This document concerns a nanobody binder for a putative quinol monooxygenase from Actinomycetes. Residues are numbered sequentially along each chain as shown.

Target sequence: MESPIVVVATIVPKKAAWDEVVSILNATQADVHSNESGCELYALHTDDECLVMVEKWTGRAELDQHFAAPPFNALGGLLEGKLAAEIEIKELRPVPAGSPTQGQL

Starting binder, the first baseline: QVQLQESGGGLVQAGGSLRLSCAASGSISGFNSMTWYRQAPGKQREWVATMLGEVMKTYASSVEGRFTLSRDNAKNTVYLQMNSLKPEDTAVYYCNLKRGSDDYWGQGTQVTVSS

Structure prediction before any mutation:
Amino acid sequence: MESPIVVVATIVPKKAAWDEVVSILNATQADVHSNESGCELYALHTDDECLVMVEKWTGRAELDQHFAAPPFNALGGLLEGKLAAEIEIKELRPVPAGSPTQGQL
Amino acid sequence: QVQLQESGGGLVQAGGSLRLSCAASGSISGFNSMTWYRQAPGKQREWVATMLGEVMKTYASSVEGRFTLSRDNAKNTVYLQMNSLKPEDTAVYYCNLKRGSDDYWGQGTQVTVSS
């Protein structure tokens, strides 16, 4: 049984493009939620200076499928010129502790 | 119409390095994605890595940490630096460029990694 993978993606929109980037990412969330059965979480967060997508995938194969999928690859054109920095991705394995619902994603 | 030509393949010993090039016949600015695939004999084509415009780079788990994408816009070329090569990396490597609705493929370059 494959271990889940957690992804934390940090996205920094240009100020003028903030709302448009959020809208693009919300559409991506809807597409991922509907079409990618390996996705257990794909949830956008903010601290008002950057956006953070927090993701959970059933396994690395499913994350690879996500990265190879045409809808994901369309983001290059949709986000072009709208970001202040390249998106940073951190891929994590859970280190479970305590309750199953509070000690891991 | 854009034409793509891969180069830089060859024979290398395990642990060695190669740099593949994907040269385009026209500007590569504004592309949605540039993707490397590979195909070994008798196997299905495998996704290797994607340069997602100026936005991010992604890598298959089998190559992450060993392969690095880069580009030279003045030369209309995307590169795949392949380090710590393994015999299982042996394949024909293809580049694919998507821009708008357009989808372009190169003819491939052979990489052979001896044990």
């Amino acid at each position: 049984m494959e271990s889940p993978i957690v992804v934390v993606a940090t996205i920094v929109p240009k100020k003028a493009a903030w709302d448009e980037v959020v809208s693009i990412l919300n559409a991506t969330q809807a597409d991922v939620h509907s079409n990618e059965s390996g996705c257990e979480l794909y949830a956008l967060h903010t601290d008002d200076e950057c956006l953070v997508m927090v993701e959970k995938w059933t396994g690395r194969a499913e994350l690879d499928q996500h990265f190879a999928a045409p809808p994901f690859n369309a983001l290059g054109g949709l986000l072009e010129g709208k970001l202040a920095a390249e998106i940073e991705i951190k891929e994590l394995r859970p280190v479970p502790a305590g309750s199953p619902t509070q000690g891991q994603l | 119409q854009v034409q793509l030509q891969e180069s830089g393949g060859g024979l290398v010993q395990a642990g060695g390095s190669l740099r593949l090039s994907c040269a385009a016949s026209g500007s590569i600015s504004g592309f949605n994605s540039m993707t490397w695939y590979r195909q070994a004999p008798g196997k299905q084509r495998e996704w290797v890595a994607t340069m997602l415009g100026e936005v991010m780079k992604t890598y298959a788990s089998s190559v992450e940490g060993r392969f690095t994408l880069s580009r030279d816009n003045a030369k209309n070329t995307v590169y795949l630096q392949m380090n710590s090569l393994k015999p299982e990396d042996t394949a024909v490597y293809y580049c694919n460029l998507k821009r708008g609705s357009d989808d372009y493929w190169g003819q491939g370059t052979q990489v052979t990694v001896s044990s």

Everything below, structures and binding effects alike, is computed; nothing has been measured.

### Variant 1: positions 31, 52 and 58

Q: Three edits are made together: Phe31 to Tyr in CDR1, and Leu52 to Phe and Thr58 to Arg in CDR2. In the baseline, Phe31 has no steady contact with the target. Leu52 lies against the target's Phe72, Asn73, Leu75 and Gly76, and Thr58 sits against its Phe67 and Phe72. Tell me what this trio does to predicted affinity for the target.

A: Lowers it, by a large margin in the prediction, so the baseline stays. The model finds no dependable placement for the variant, which leaves no new contacts to read. A likely reason is that a bulky ring at 52 and a long, charged chain at 58 suit this largely nonpolar patch poorly, but the edits are not separated.

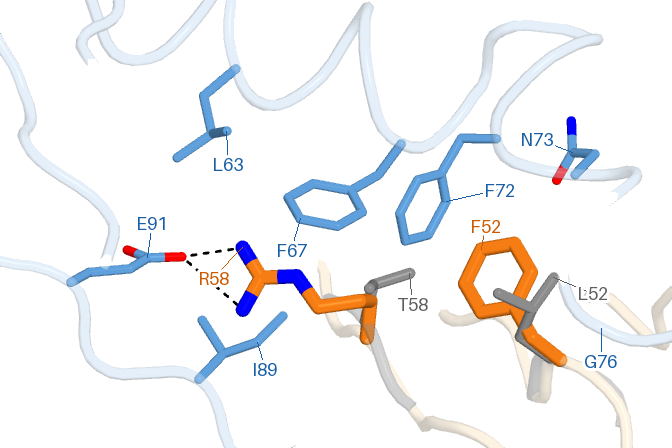
Close-up of Leu52 to Phe and Thr58 to Arg, with old side chains gray, new ones orange and target residues blue, among them Phe67, Phe72 and Asn73. Throughout, dashed lines are the polar contacts of just the one model drawn; the text counts only contacts that most of the models share.

### Variant 2: positions 54 and 56

Q: Two CDR2 edits come together: Glu54 to Asp and Met56 to Val. Glu54 only grazes the target's Glu86, while Met56 rests on its Phe72, Ile87 and Ile89. Can you tell me whether the pair improves or worsens predicted binding to the target?

A: Improves it, plainly, in the prediction; both edits carry forward into a new baseline. Val56 keeps all three of Met56's neighbors. Asp54 makes slight contact with the target's Glu80, Gly81 and Glu86, and the binder's Val55 gives up its contact with Leu83. Perhaps a shorter acid sits more easily beside the target's own acids, and valine remains nonpolar enough for its pocket. The contacts don't show which edit matters more.

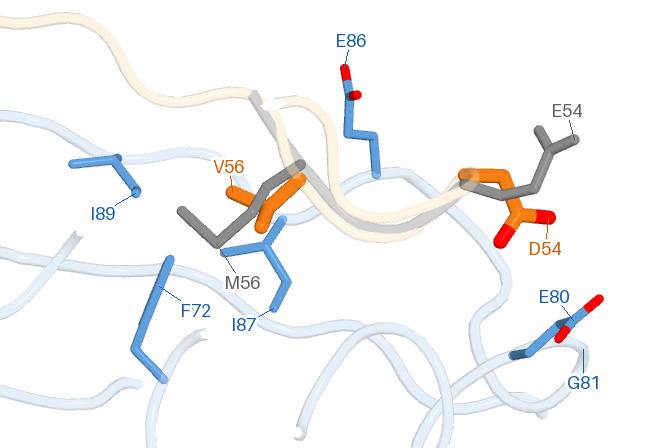
Close-up of Met56 to Val and Glu54 to Asp, with the target's Phe72, Glu86, Ile87 and Ile89 among the residues drawn.

### Variant 3: positions 52, 55, 58 and 59

Q: Four CDR2 edits are combined: Leu52 to Ala, Val55 to Thr, Thr58 to Pro and Tyr59 to Ala. Leu52 covers the target's Phe72 and Asn73. Val55 sits on Gly76, Leu79 and Ile87 and shares a backbone-to-backbone hydrogen bond with Ile87. Thr58 touches Phe67 and Phe72, and the backbone of Tyr59 hydrogen-bonds to Arg60. Does this variant lose predicted affinity for the target?

A: Yes, a great deal of affinity is lost in the prediction, and the baseline is kept. No trustworthy arrangement of the two chains emerges. The group removes nonpolar bulk at 52 and puts a polar group at 55, which probably weakens the hold on a greasy surface. How much each edit contributes is unknown.

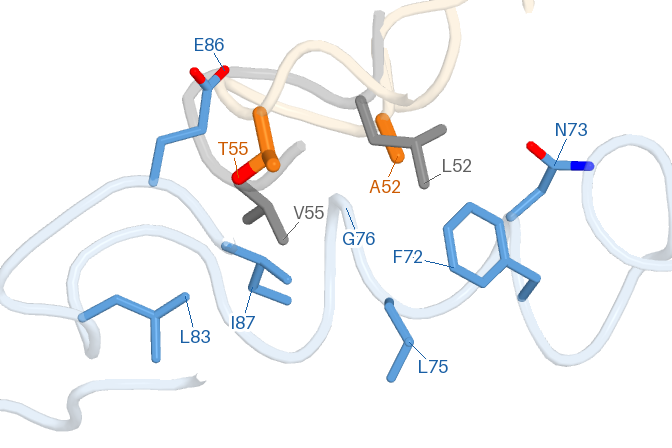
Close-up of Val55 to Thr and Leu52 to Ala, the variant laid onto the earlier design's pose, with the target's Phe72, Asn73, Gly76 and Ile87 among the residues drawn.

### Variant 4: positions 29, 33, 57 and 59

Q: The edits are Ser29 to Arg and Ser33 to Ala in CDR1, with Lys57 to Gly and Tyr59 to Arg in CDR2. Ser29 and Ser33 make only slight contact, with the target's Glu80 and Asn73 respectively. Lys57 forms a salt bridge with Glu86, and Tyr59 offers its backbone to Arg60. Would this set be a step backward for the binder, as predicted?

A: Yes, predicted binding worsens severely, and the baseline stands. The model cannot settle on where the variant sits. Glycine has no charge to pair with the target's Glu86, so the loss of that salt bridge is a reasonable suspect. Arg59 also places a positive charge near the target's Arg60, and the two effects can't be told apart.

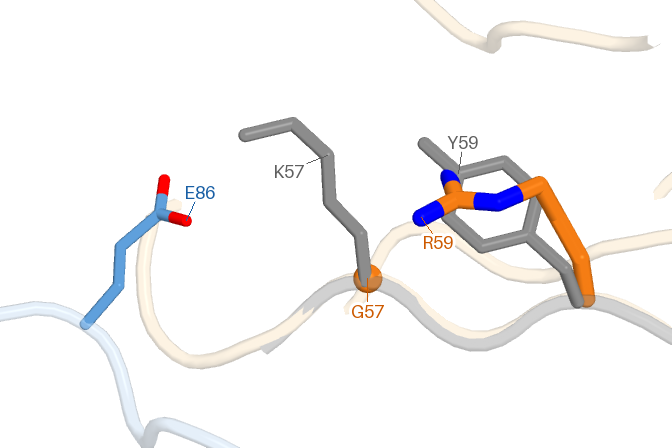
Close-up of Lys57 to Gly and Tyr59 to Arg, with the target's Glu86 drawn.

### Variant 5: positions 52 and 55

Q: Leu52 becomes Asn and Val55 becomes Arg, both in CDR2. Leu52 leans on the target's Phe72 and Asn73. Val55 fits against Gly76, Leu79 and Ile87, with its backbone bonded to that of Ile87. Give me a call on the pair, going by predicted binding: keep, cut, or indifferent?

A: Cut; predicted binding worsens by a large margin, and the baseline is unchanged. The predicted complex has no reliable geometry. Both edits swap a nonpolar side chain for a polar or charged one where the target offers mostly nonpolar surface, which is the likely cause.

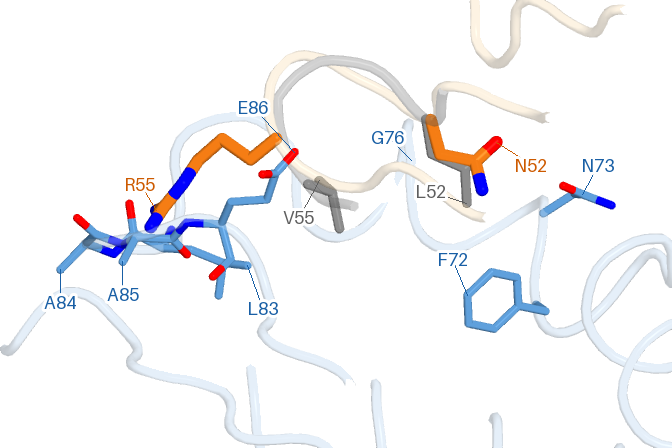
Close-up of Val55 to Arg and Leu52 to Asn, the variant laid onto the earlier design's pose, with the target's Phe72, Asn73, Gly76 and Leu83 among the residues drawn.

### Variant 6: positions 52, 55, 57 and 58

Q: Four CDR2 edits go in: Leu52 to Met, Val55 to Trp, Lys57 to Tyr and Thr58 to Met. The old residues are the ones that meet the target's Phe72 and Asn73 (Leu52), Gly76, Leu79 and Ile87 (Val55), Glu86 through a salt bridge (Lys57), and Phe67 and Phe72 (Thr58). Tell me what they do to predicted affinity for the target.

A: Lowers it sharply, by prediction, so none of the four is carried forward. Once more the model commits to no placement. Three of these side chains are nonpolar, so greasiness alone is evidently not enough. Tryptophan is far larger than valine, and tyrosine cannot replace lysine's charge; either could be responsible.

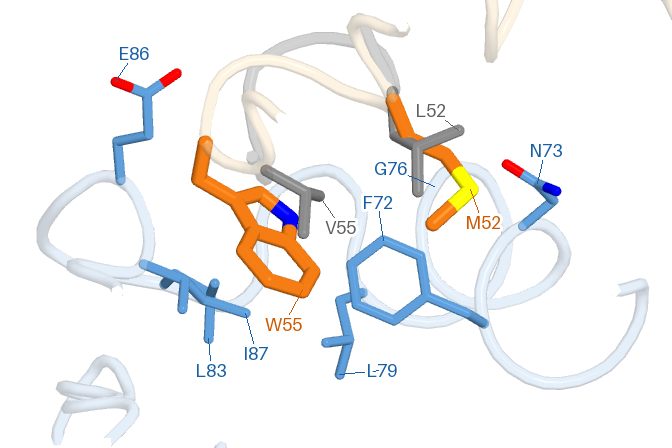
Close-up of Val55 to Trp and Leu52 to Met, the variant laid onto the earlier design's pose, with the target's Phe72, Gly76, Leu79 and Ile87 among the residues drawn.

### Variant 7: positions 29, 58, 98 and 101

Q: The edits are Ser29 to Glu in CDR1, Thr58 to Val in CDR2, and Lys98 to Gln and Ser101 to Gly in CDR3. Ser29 brushes the target's Glu80, Thr58 rests on Phe67 and Phe72, and the two CDR3 residues have no steady contact. Can you tell me whether the set improves or worsens predicted binding to the target?

A: Improves it, plainly, in the prediction, and all four edits join the baseline. Val58 holds the same two phenylalanines. Glu29, Gln98 and Gly101 show no steady contact. Valine is close to threonine in size but less polar, which suits those aromatic neighbors, so it is a plausible contributor, though the edits were never tested apart.

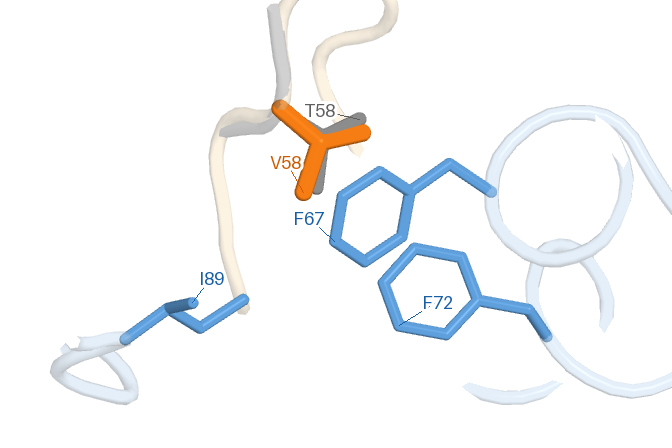
Close-up of Thr58 to Val, with the target's Phe67, Phe72 and Ile89 drawn.

### Variant 8: positions 32, 52, 55 and 57

Q: Asn32 in CDR1 becomes Ser, and in CDR2 Leu52 becomes Thr, Val55 becomes Ala and Lys57 becomes Thr. Asn32 lightly touches the target's Asn73, Gly76 and Gly77. Leu52 covers Phe72, Asn73 and Gly76, and Val55 holds Gly76, Leu79 and Ile87, including the backbone bond to Ile87. Lys57 has both a backbone hydrogen bond and a salt bridge to Glu86. Does this variant lose predicted affinity for the target?

A: Yes, predicted affinity falls heavily, and the baseline remains. No convincing bound arrangement is found. All four new side chains are smaller, and the charge at 57 is gone, so lost nonpolar contact and a lost salt bridge probably both count.

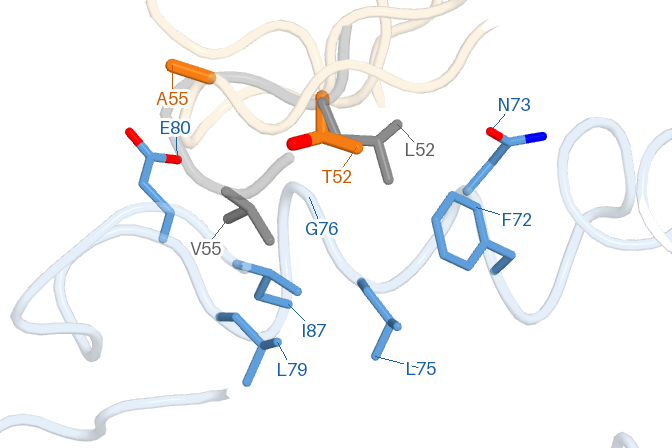
Close-up of Val55 to Ala and Leu52 to Thr, the variant laid onto the earlier design's pose, with the target's Phe72, Asn73, Leu79 and Ile87 among the residues drawn.

### Variant 9: positions 32 and 52

Q: Asn32 in CDR1 changes to Thr and Leu52 in CDR2 to Ser. Asn32 has light contact with the target's Asn73, Gly76 and Gly77, and Leu52 lies over Phe72, Asn73 and Gly76. Would this pair be a step backward for the binder, as predicted?

A: Yes, predicted binding worsens by a wide margin, and the baseline holds. The model gives no firm position for the complex. Serine is small and polar, a poor stand-in for leucine beside the target's Phe72, and that is the likelier culprit, although Asn32 changes too.

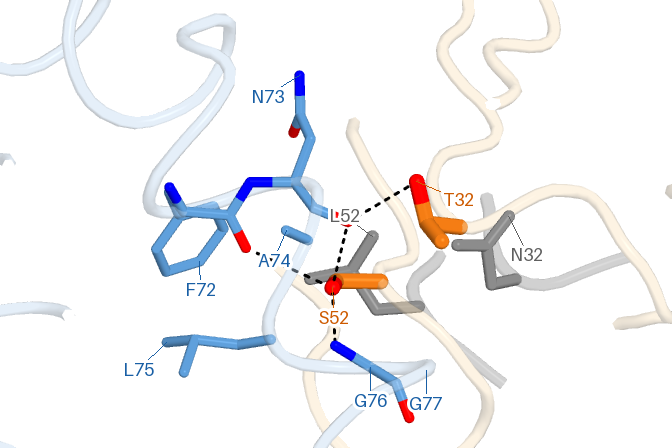
Close-up of Leu52 to Ser and Asn32 to Thr, with the target's Phe72, Asn73, Gly76 and Gly77 among the residues drawn.

### Variant 10: positions 52 and 59

Q: In CDR2, Leu52 becomes Phe and Tyr59 becomes Met. Leu52 sits on the target's Phe72, Asn73 and Gly76, while Tyr59 reaches Arg60 through its backbone. Give me a call on the pair, going by predicted binding: keep, cut, or indifferent?

A: Cut; predicted binding worsens greatly, and the baseline is retained. The variant gets no credible placement. Phe52 also features in the first variant, which fares just as badly, so an oversized ring at 52 is a fair suspicion. The methionine at 59 keeps it from being more than that.

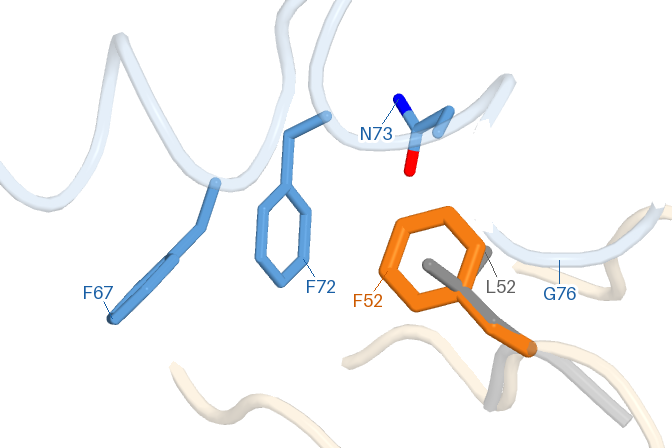
Close-up of Leu52 to Phe, the variant laid onto the earlier design's pose, with the target's Phe67, Phe72, Asn73 and Gly76 drawn.

### Variant 11: positions 32, 50, 54 and 56

Q: Asn32 in CDR1 becomes Asp, and in CDR2 Thr50 becomes Arg, Asp54 becomes Ile and Val56 becomes Ile. Asn32 lightly meets the target's Asn73, Gly76 and Gly77; Thr50 grazes Asn73 and Asp54 grazes Glu86. Val56 packs between Phe72, Ile87 and Ile89. Tell me what the set does to predicted affinity for the target.

A: Lowers it, and the predicted drop is large, so the baseline carries on. The two chains are not placed with any certainty. Arg50 brings a long charged chain close to nonpolar surface, a possible cause. Ile56 is a milder change, and nothing here isolates it.

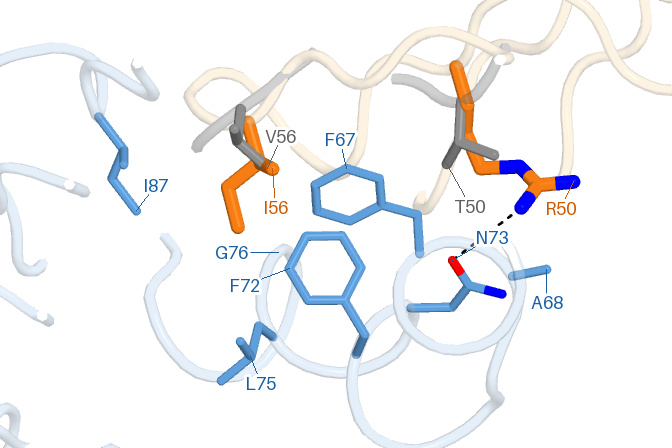
Close-up of Val56 to Ile and Thr50 to Arg, with the target's Phe67, Phe72, Asn73 and Ile87 among the residues drawn.

### Variant 12: positions 50 and 55

Q: Thr50 becomes Met and Val55 becomes Leu, both in CDR2. Thr50 barely reaches the target's Asn73. Val55 contacts Gly76, Leu79 and Ile87 and keeps its backbone bond to Ile87. Can you tell me whether the pair improves or worsens predicted binding to the target?

A: Worsens it, plainly rather than drastically, in the prediction; the baseline stays. Here the complex can be read. Met50 gains the target's Phe72, and Leu55 keeps the backbone bond while trading Gly76 for Leu83. The binder's Ser33 gains a hydrogen bond to Asn73. Against that, Val56 leaves Phe72, and Lys57 loses both its backbone hydrogen bond and its salt bridge to Glu86. Those losses probably outweigh the added nonpolar contact.

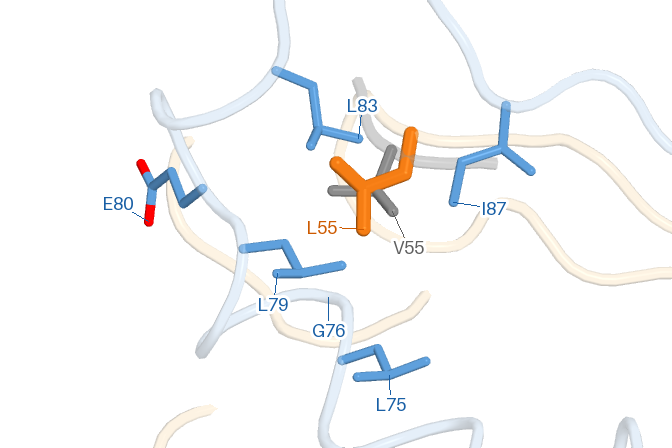
Close-up of Val55 to Leu, with the target's Gly76, Leu79, Leu83 and Ile87 among the residues drawn.

### Variant 13: positions 33, 34 and 99

Q: Ser33 becomes Gly and Met34 becomes Val in CDR1, and Arg99 becomes Gln in CDR3. Ser33 only skims the target's Asn73; Met34 and Arg99 have no steady contact. Does this variant lose predicted affinity for the target?

A: No, it plainly gains affinity in the prediction, and all three edits enter the baseline. The edited positions touch the target no more than before. The shifts are elsewhere: Asn32 now rests on the target's Gly76, the Thr50 side chain hydrogen-bonds to the backbone of Phe67, and the Asp54 backbone bonds to Glu80. The backbone bonds from Lys57 to Glu86 and from Tyr59 to Arg60 disappear, as does Ser61's contact with Arg60. The contacts don't settle why the balance is favorable.

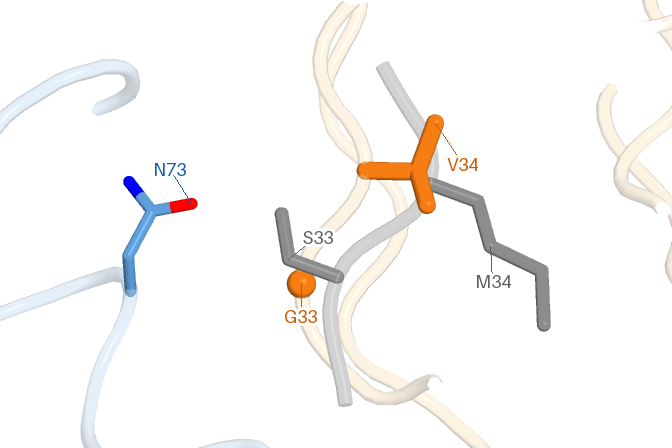
Close-up of Ser33 to Gly and Met34 to Val, with the target's Asn73 drawn.

### Variant 14: positions 33 and 52

Q: Gly33 in CDR1 returns to Ser, and Leu52 in CDR2 becomes Tyr. Gly33 has slight contact with the target's Asn73, and Leu52 rests on Phe72 and Asn73. Would this pair be a step backward for the binder, as predicted?

A: Yes, predicted binding worsens dramatically, and the baseline is untouched. No stable solution appears for the complex. Ser33 is present in earlier baselines that are placed well, so Tyr52, bulkier and more polar than leucine, is the stronger suspect.

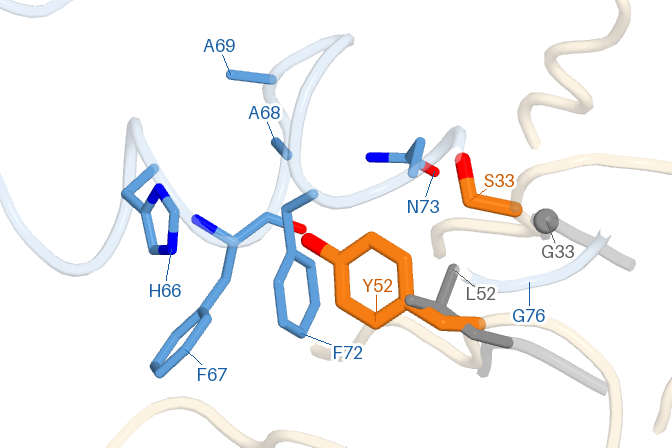
Close-up of Leu52 to Tyr and Gly33 to Ser, the variant laid onto the earlier design's pose, with the target's Phe67, Phe72, Asn73 and Gly76 among the residues drawn.

### Variant 15: positions 57 and 58

Q: In CDR2, Lys57 becomes His and Val58 becomes Trp. Lys57 holds its salt bridge with the target's Glu86, and Val58 sits against Phe67 and Phe72. Give me a call on the pair, going by predicted binding: keep, cut, or indifferent?

A: Cut; predicted binding worsens by a large margin, and the baseline persists. The model offers no placement worth trusting. Histidine carries a positive charge less dependably than lysine, and tryptophan is much larger than valine. Either change could do the damage.

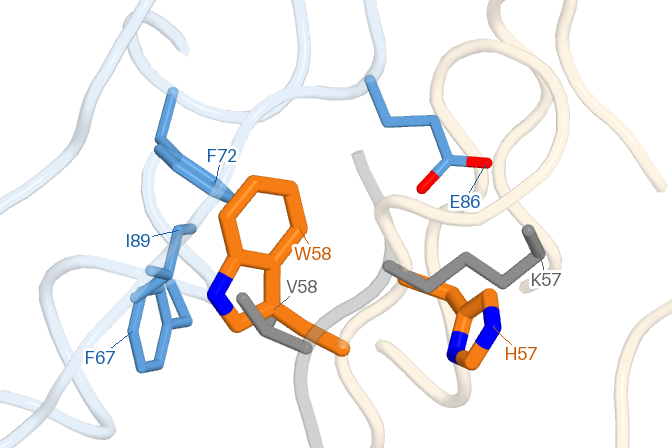
Close-up of Val58 to Trp and Lys57 to His, with the target's Phe67, Phe72, Glu86 and Ile89 drawn.

### Variant 16: positions 33, 53, 56 and 98

Q: Gly33 in CDR1 becomes Arg, Gly53 and Val56 in CDR2 become Pro and Arg, and Gln98 in CDR3 becomes Arg. Gly33 and Gly53 lightly touch the target's Asn73 and Glu80. Val56 packs on Phe72, Ile87 and Ile89. In this baseline the Gln98 side chain hydrogen-bonds to the backbone of Ala68 and rests on Asn73. Tell me what the set does to predicted affinity for the target.

A: Lowers it, very markedly in the prediction, and the baseline survives. The binding arrangement is left unresolved. Arg56 would set a charge among nonpolar target residues, which is probably costly, but three other edits share the blame.

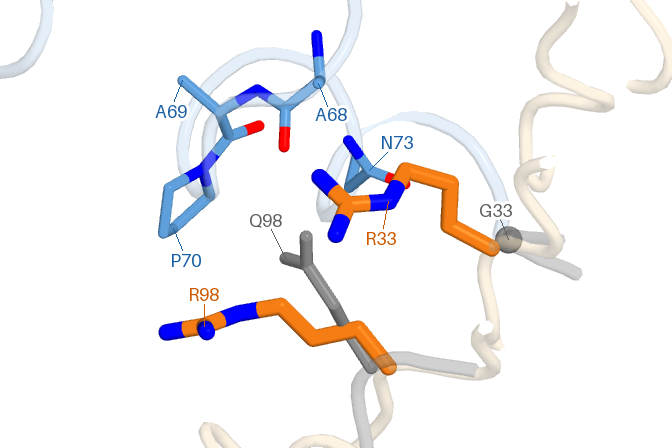
Close-up of Gln98 to Arg and Gly33 to Arg, the variant laid onto the earlier design's pose, with the target's Ala68, Ala69, Pro70 and Asn73 drawn.

### Variant 17: positions 32, 52 and 57

Q: Asn32 in CDR1 becomes Gly, and in CDR2 Leu52 becomes Lys and Lys57 becomes Arg. Asn32 rests on the target's Gly76 and Gly77, Leu52 on Phe72 and Asn73, and Lys57 pairs with Glu86. Can you tell me whether the set improves or worsens predicted binding to the target?

A: Worsens it, heavily, in the prediction, and the baseline is not replaced. The model reaches no settled complex. Arg57 keeps the positive charge, so attention turns to Lys52, which puts a charge where leucine meets Phe72. The loss of Asn32's side chain may add to the harm.

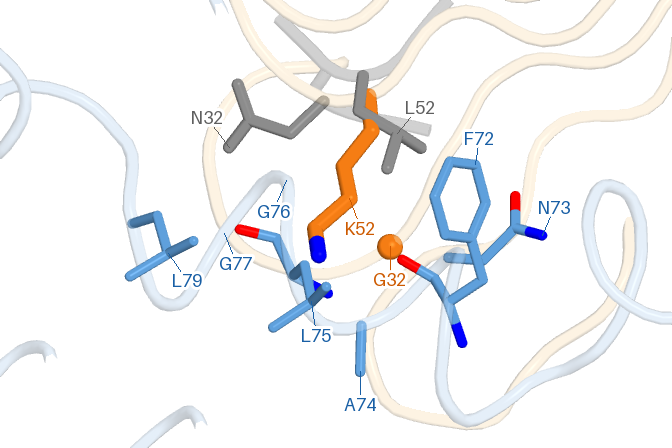
Close-up of Leu52 to Lys and Asn32 to Gly, the variant laid onto the earlier design's pose, with the target's Phe72, Asn73, Gly76 and Gly77 among the residues drawn.

### The overall best

The best design is the baseline set by variant 13, which also carries the edits of variants 2 and 7. It is predicted to bind far better than the starting binder, with a confidently placed interface.

Final binder: QVQLQESGGGLVQAGGSLRLSCAASGSIEGFNGVTWYRQAPGKQREWVATMLGDVVKVYASSVEGRFTLSRDNAKNTVYLQMNSLKPEDTAVYYCNLQQGGDDYWGQGTQVTVSS

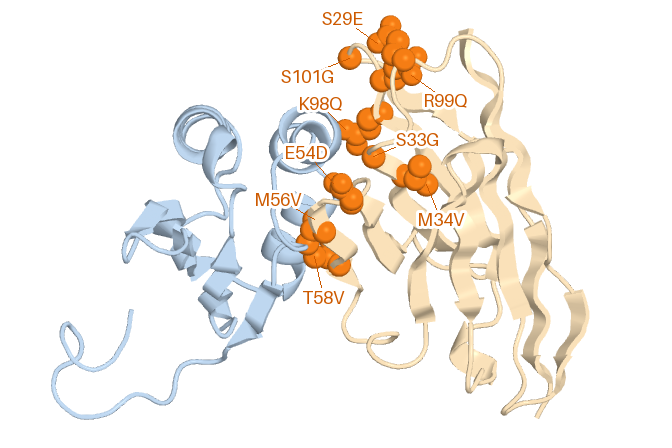
The whole final complex, target pale blue and binder pale orange, with the side chains that differ from the start as orange spheres.

### What this target wants from a binder

The predictions favor a CDR2 that presents compact nonpolar side chains to the target's Phe67, Phe72, Leu79, Ile87 and Ile89, with a positive charge at the edge for Glu86.

Leucine at 52 is the firmest preference: every replacement, whether small, polar, charged, aromatic or methionine, sits in a variant that fails badly, though always beside other edits. Valine at 55 is similar. Leucine there still allows a readable complex, but a worse one in company with Met50. At 56, methionine and valine both work, while isoleucine and arginine appear only in failing groups. At 58, threonine and valine serve; arginine, proline, methionine and tryptophan all come with large losses.

Lysine at 57 is worth keeping for its salt bridge with Glu86. Arginine remains an open question, since its only trial also changes 32 and 52. An acid at 54 is tolerated, with aspartate in the better designs.

Around this core, Asn32 rests on Gly76 and Gly77, and the side chains of Thr50 and Gln98 bond to the backbones of Phe67 and Ala68. Trp47, on Asp64, Phe67 and Ala68, and Arg71, paired with Glu80, are framework contacts never varied here. A small residue at 33, glycine or serine, appears in the well-placed designs. The backbone bond from Tyr59 to Arg60 seems dispensable, as the best design lacks it, yet no replacement of Tyr59 is seen to succeed.

What the predictions advise against is charge or large rings pushed into the nonpolar center, and several contact residues changed at once. The latter also hides which edit does the harm.